A minibinder against propanediol dehydratase

The target, propanediol dehydratase from Lactobacillaceae: MEINKPAIFIAKASDSEKFQTALYGIEEEGIPFREINDSDINNLSSMTTVEKAYQAALSSKLGVGLAYDDQYAYLHQKNLPAAEPLFKVSISKQESINHLGTNAARLVKGIPFKDIEEKGE

The starting binder, 68 residues long: MTRAEVRRRVEAILQRVLGDDRRLRERFANVRNKESKRLLDAPPSEVTEENLRVFERMMRRVAEFMRQ

Folding the sequences together gives this model.
């Protein structure tokens, strides 16, 4: 398992199974992904979820990172400011979480995004 | 949406974000080209209003970062 292979990097701050549908979205688009941890990025576990997403994007050769906790999932890209992820989605909005994964892959592929409901009430 | 309308909307967004700042346009060219092509090369029916809002959001955030 090598950090330097092209893949979307995913950092988890939670064991929530609700993020699983995002992985299906990435797989359907055909882009490789990899879960990362402290062995890949020093002190990753001590970062906020947004920081984890940003560091995942910086470390990814594809420039795209995802991170999630018990409340939210974030999609980040290396060219954005660290505090400004491209998407923030409530973990409870399962269709939007699936589309978040799809859109991570579509960031790589350069094609239009699927719509995401970013406000979860 | 038609292809002509997508092109007009993309160009309008880029003018609002970049204006006439030629240095910013040059530094921004690779990101601008990639993200514009996401919309311009796609079937126009796939370019939703949300895609245009996300495009503008991304362009503004990157431009603000580059100005610093």
């Amino acid at each position: 398992m090598e950090i330097n292979k092209p893949a979307i990097f995913i950092a988890k701050a939670s064991d929530s199974e609700k993020f699983q549908t995002a992985l299906y979205g990435i797989e359907e688009e055909g882009i490789p992904f990899r879960e990362i941890n402290d062995s890949d990025i020093n002190n990753l576990s001590s970062m906020t979820t947004v920081e984890k997403a940003y560091q995942a994007a910086l470390s990814s050769k594809l420039g795209v990172g995802l991170a999630y906790d018990d409340q939210y999932a974030y999609l980040h890209q290396k060219n954005l400011p660290a505090a400004e992820p491209l998407f923030k989605v409530s973990i409870s909005k399962q269709e939007s979480i699936n589309h978040l994964g799809t859109n991570a892959a579509r960031l790589v592929k350069g094609i239009p995004f699927k719509d995401i409901e970013e406000k979860g009430e | 949406m038609t292809r002509a309308e997508v092109r007009r909307r993309v160009e309008a967004i880029l003018q609002r974000v970049l204006g006439d700042d030629r240095r910013l346009r040059e530094r921004f060219a690779n990101v601008r080209n990639k993200e514009s092509k996401r919309l311009l090369d796609a079937p126009p029916s796939e370019v939703t209003e949300e895609n245009l809002r996300v495009f503008e959001r991304m362009m503004r955030r990157v431009a603000e970062f580059m100005r610093q």

The site centres on a target strand bearing Leu86 and Phe87. To one side lies a loop containing Asn79, Pro81 and Glu84; to the other, helical Arg106 and Leu107 lead into a loop containing Pro112, Phe113, Asp115 and Glu118. The binder meets this surface with its second and third helices and the loop between them. All structures and binding effects described here are computed, not measured. Each step is compared with the parent, the best design so far, and its edits are discarded unless stated otherwise.

1. Alanine 29 to glycine, arginine 57 to alanine and valine 62 to phenylalanine give a large predicted loss. In the parent, Arg57 hydrogen-bonds to the target's Leu86 backbone and pairs with its Glu118, while Val62 rests against target Asn79. Lost polar bonds, added bulk and a helix-loosening glycine outside the interface could each explain why the variant cannot be placed reliably.

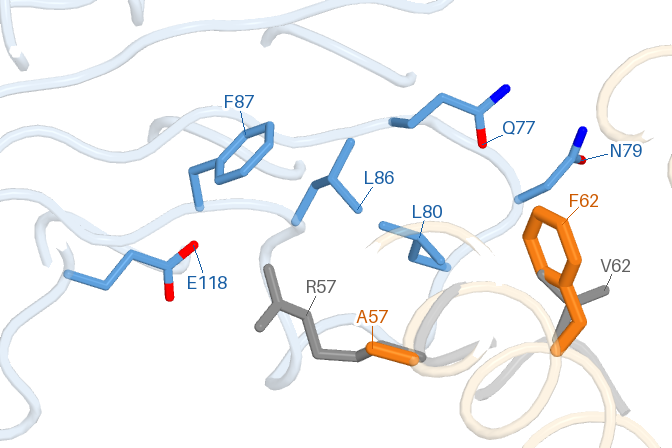
Valine 62 to phenylalanine and arginine 57 to alanine near target Asn79, Leu86 and Glu118, with old side chains gray, new ones orange and target residues blue. In every panel, a dashed line is a polar contact in that particular model; the text follows the consensus of the predictions, so the two can differ.

2. Lysine 34 to leucine, glutamate 46 to threonine and arginine 61 to proline are predicted to be very damaging. No dependable complex emerges. Proline is the chief suspect, since it can distort the third helix and cannot reproduce binder Arg61's salt bridge to target Glu84 or its bond to the Pro85 backbone.

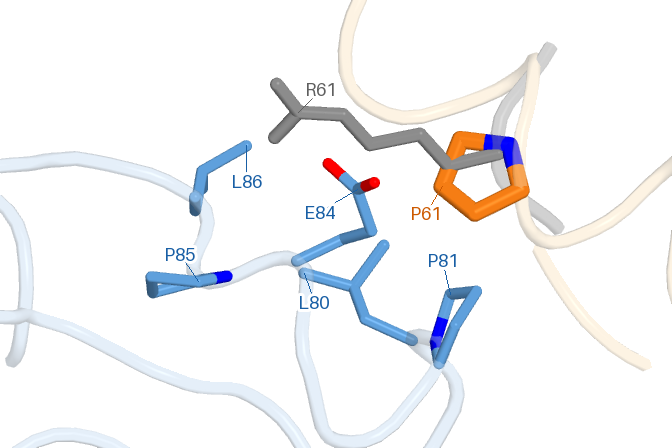
Arginine 61 to proline, overlaid on the parent's pose, near target Glu84 and Pro85.

3. With threonine 48 to tyrosine, the binder is predicted to bind far more weakly. The small loop threonine hydrogen-bonds to target Asp115. Tyrosine probably holds its hydroxyl too far out to substitute, although its placement is uncertain.

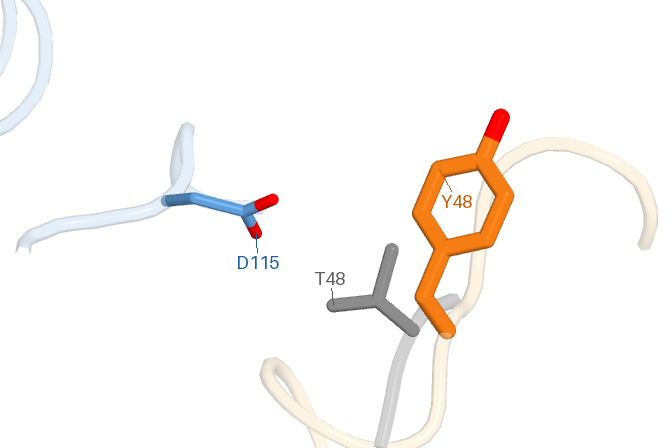
Threonine 48 to tyrosine beside target Asp115.

4. Arginine 38 to methionine, alanine 42 to isoleucine and glutamate 50 to arginine bring a large predicted loss. Binder Arg38 lies along target residues 110 to 113 and bonds to the backbones of Arg106 and Ile111, bonds methionine cannot donate. Binder Ala42 and Glu50 also touch this loop, so with no trustworthy new arrangement the cause stays open.

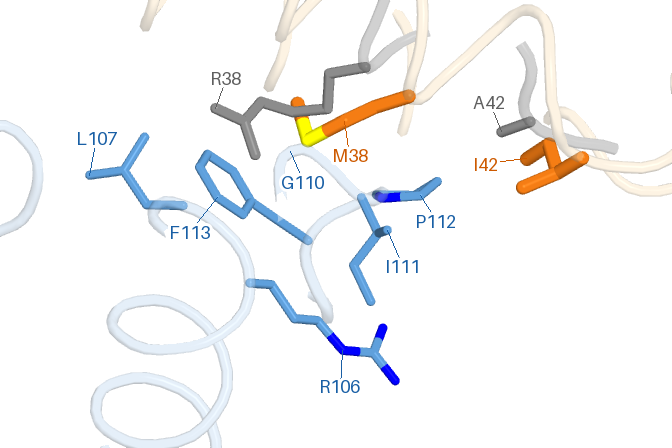
Arginine 38 to methionine and alanine 42 to isoleucine near target Arg106, Ile111 and Pro112.

5. Methionine 58 to arginine is predicted to be severely damaging. Methionine lies against target Leu86, whereas the variant finds no convincing fit. The likely cost is pressing a charged group onto a hydrophobic surface.

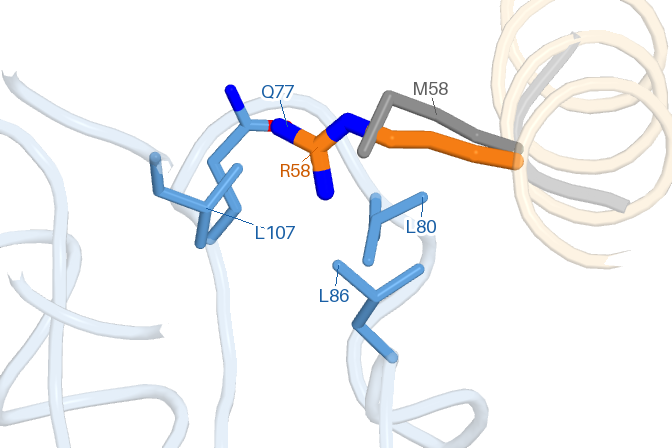
Methionine 58 to arginine, overlaid on the parent's pose, near target Leu80 and Leu86.

6. Glutamate 35 to arginine, asparagine 51 to isoleucine and valine 54 to alanine yield much weaker predicted binding. In the parent, Glu35 is peripheral, Asn51 bonds to the target's Phe113 backbone, and Val54 covers target Leu86, Phe87 and Phe113. The new geometry is unresolved, but isoleucine lacks the amide and alanine offers less hydrophobic surface.

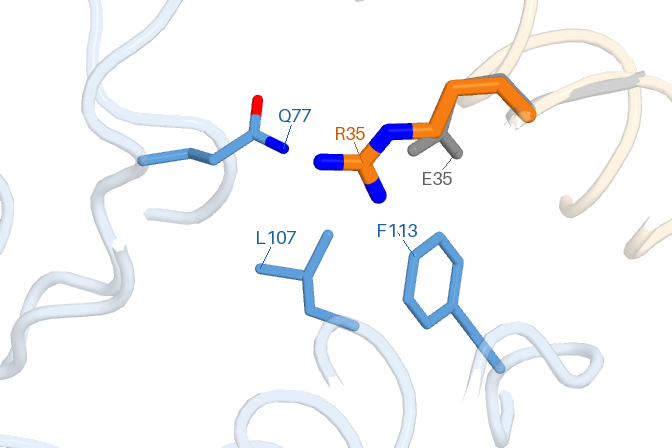
Glutamate 35 to arginine, overlaid on the parent's pose, near target Gln77 and Leu107.

7. Valine 31 to serine with asparagine 51 to leucine produces a large predicted loss. The binder has no well-defined placement. Since its Val31 only grazes target Asn79, suspicion falls on leucine, which approximates asparagine's size without its hydrogen bonding.

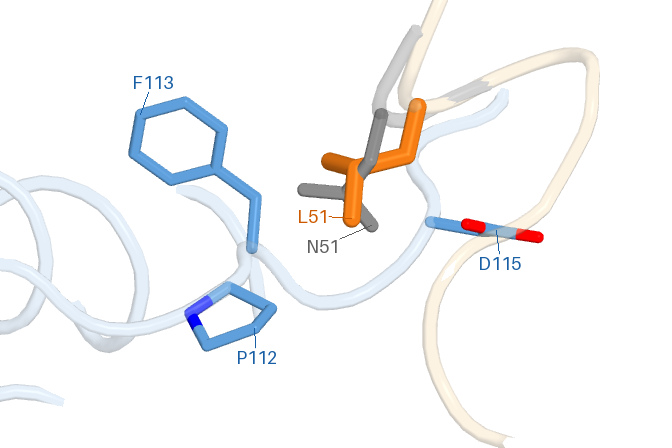
Asparagine 51 to leucine, overlaid on the parent's pose, near target Pro112 and Phe113.

8. After valine 31 to glutamate and phenylalanine 65 to arginine, the design is predicted to bind more tightly and becomes the parent. Binder Phe65 touches only target Pro81. Arginine keeps that contact, reaches Asn79, and hydrogen-bonds to the target's Tyr54 and its Lys78 and Leu80 backbones. Binder Glu31 adds a bond to Asn79. Both edits appear to satisfy polar groups around this loop, and their contributions cannot be separated.

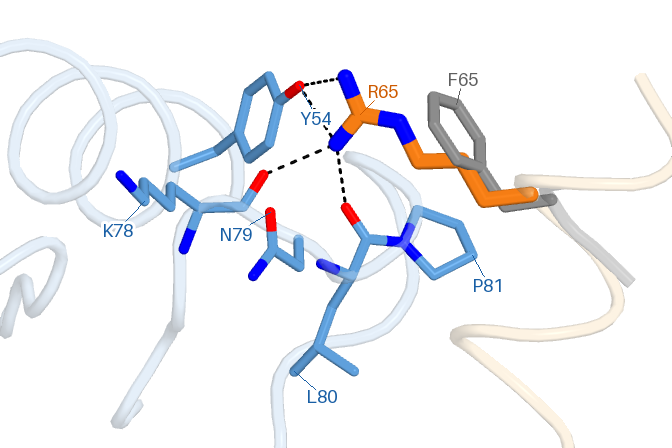
Phenylalanine 65 to arginine near target Tyr54, Lys78, Leu80 and Pro81.

9. Glutamate 35 to tyrosine and arginine 57 to glutamate are predicted to be very damaging. Binder Glu35 merely brushes target Leu107, but reversing the charge at 57 replaces the partner of target Glu118 with another acid. Repulsion is a plausible cause, though no reliable structure confirms it.

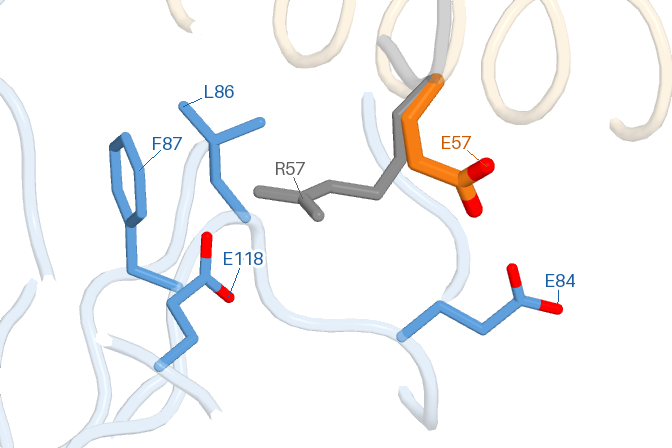
Arginine 57 to glutamate, overlaid on the parent's pose, near target Leu86 and Glu118.

10. Valine 54 to tyrosine and arginine 57 to isoleucine give a predicted loss. The new tyrosine bonds to the target's Ile116 backbone but leaves Leu86, and isoleucine keeps none of arginine's contacts. Binder Glu46 and Thr48 also release target Pro112 and Asp115, so the added bond seems poor compensation.

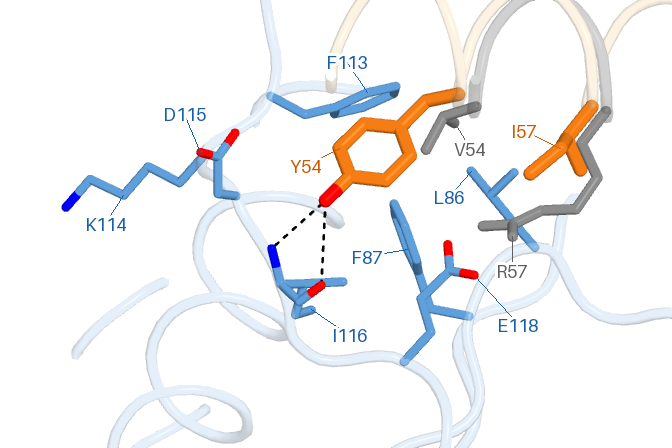
Valine 54 to tyrosine and arginine 57 to isoleucine near target Leu86, Ile116 and Glu118.

11. Asparagine 30 to glutamate, lysine 34 to proline and lysine 37 to glutamate are predicted to weaken binding greatly. These positions make little or no target contact before or after, so their contacts do not explain it. Proline may distort the second helix, which would fit binder Glu46 and Val62 losing their hold elsewhere.

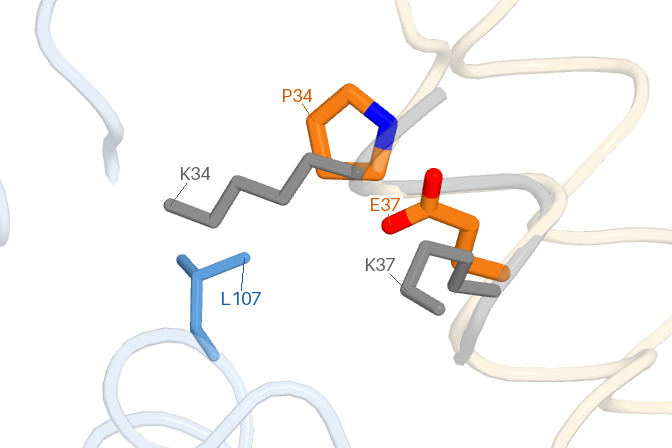
Lysine 34 to proline and lysine 37 to glutamate near target Leu107.

12. Asparagine 51 to lysine alone causes a large predicted loss. No credible bound arrangement remains. The short amide apparently fits against target Pro112 and the Phe113 backbone in a way that a long, charged side chain cannot.

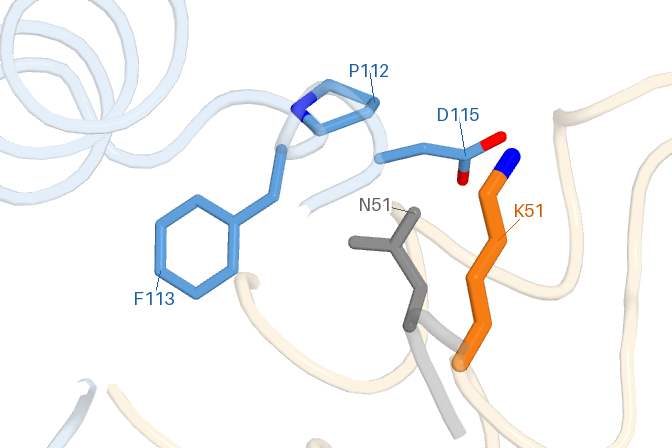
Asparagine 51 to lysine near target Pro112, Phe113 and Asp115.

13. Glutamate 46 to leucine and glutamate 50 to proline are predicted to be tolerated, without a clear gain, and the parent stays. Leucine maintains the contact with target Pro112. Proline removes an acid from beside target Asp115 and Glu118 but gives up a bond to the Ile116 backbone, effects that may cancel.

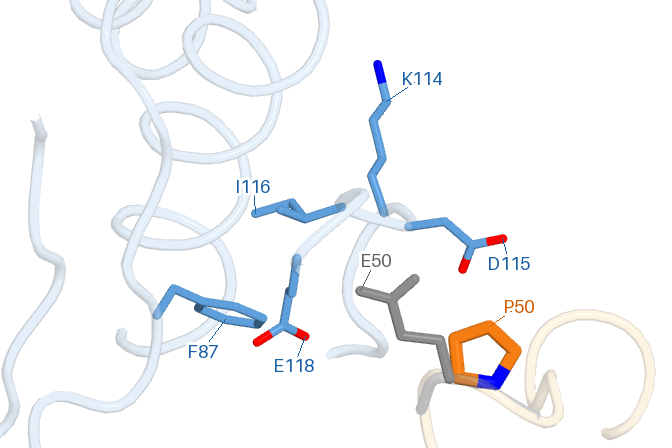
Glutamate 50 to proline near target Asp115, Ile116 and Glu118.

14. With lysine 34 to arginine and arginine 65 to tryptophan, the design is predicted to bind more weakly. Binder Arg34 finds no lasting partner. Tryptophan touches target Pro81, as the original phenylalanine does, but loses arginine's hydrogen bonds, suggesting that aromatic packing cannot replace them.

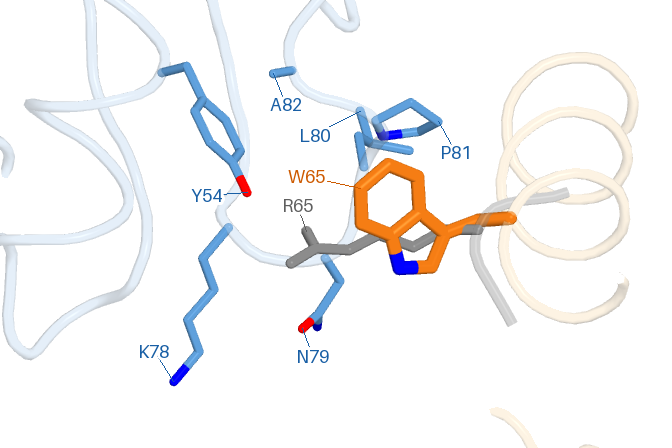
Arginine 65 to tryptophan near target Tyr54, Lys78, Leu80 and Pro81.

15. Glutamate 50 to phenylalanine is predicted to be advantageous and is carried forward. The bond to the target's Ile116 backbone goes, but so does the like charge near Asp115 and Glu118, and the ring spreads over target Phe87, residues 113 to 116 and Glu118. Proline also removes that charge in step 13, so the broader packing probably makes the difference.

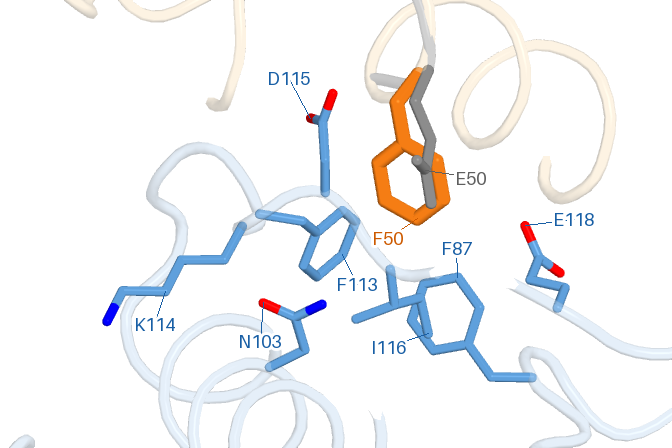
Glutamate 50 to phenylalanine near target Phe87, Phe113 and Ile116.

16. Valine 6 to isoleucine, phenylalanine 28 to methionine and glutamate 31 to valine bring a predicted gain, and all pass into the parent. The restored Val31 leans on target Asn79 in place of a hydrogen bond, and binder Met58 now reaches target Leu80. Binder positions 6 and 28 stay off the target and may adjust packing between the helices. No single edit can be credited, but Glu31's bond appears dispensable.

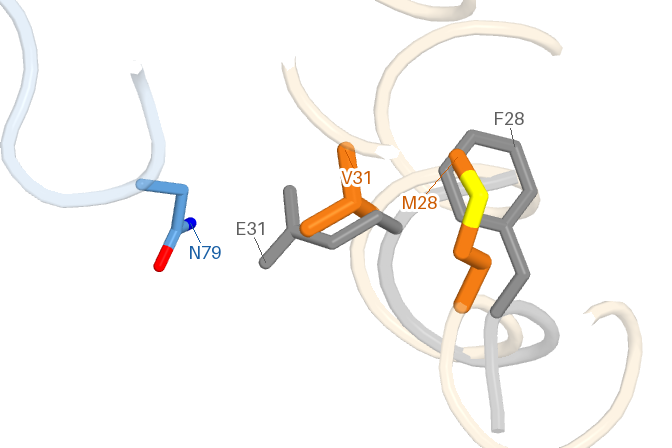
Glutamate 31 to valine and phenylalanine 28 to methionine, with target Asn79.

17. Valine 47 to leucine and asparagine 51 to arginine lead to a large predicted loss. The complex cannot be modelled with confidence. Binder Val47 only skims target Pro112, so losing asparagine's bond to the target's Phe113 backbone is the likelier cause, consistent with step 12.

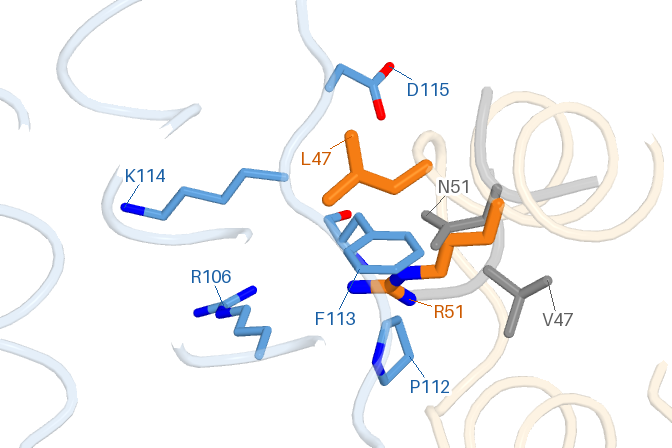
Asparagine 51 to arginine and valine 47 to leucine, overlaid on the parent's pose, near target Pro112 and Phe113.

18. Valine 31 to serine, arginine 38 to leucine and phenylalanine 50 to methionine are predicted to be strongly damaging. Serine leaves target Asn79, leucine forfeits the backbone bonds to target Arg106, Leu107 and Ile111, and methionine covers less of the loop than the ring does. A new bond from binder Lys34 to the target's Val108 backbone apparently cannot offset these combined losses.

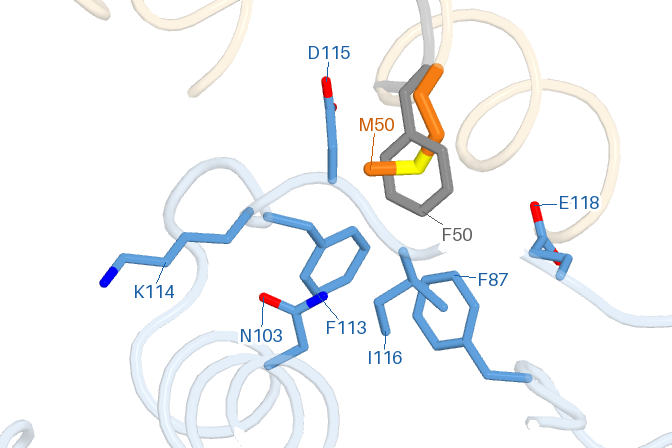
Phenylalanine 50 to methionine near target Phe87, Phe113 and Asp115.

The best design overall comes from step 16 and is predicted to bind far more tightly than the start, from which it differs by Ile6, Met28, Phe50 and Arg65: MTRAEIRRRVEAILQRVLGDDRRLRERMANVRNKESKRLLDAPPSEVTEFNLRVFERMMRRVAERMRQ

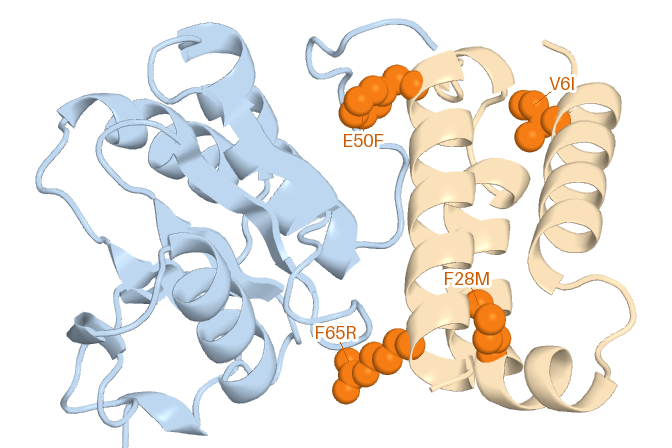
The final complex, with the target pale blue, the binder pale orange and side chains that differ from the start as orange spheres.

The predictions favor a hydrophobic centre on the binder's third helix: an aromatic ring at 50 against target Phe87 and Phe113, with a compact valine at 54 and an uncharged methionine at 58 over target Leu86. Around it they favor binder arginines at 38, 57, 61 and 65, all bonding to target backbone, with 57 and 61 also pairing with target Glu118 and Glu84. The arginines were only edited alongside other positions, so their individual value is inferred. Short polar side chains, binder Thr48 and Asn51, suit target Asp115 and the Phe113 backbone respectively.

The changes to avoid, on the same computed evidence, are replacing binder Asn51, putting a bulky ring at 48 or a positive charge at 58, stripping away the arginines' hydrogen bonds, and probably placing proline in the middle of a helix.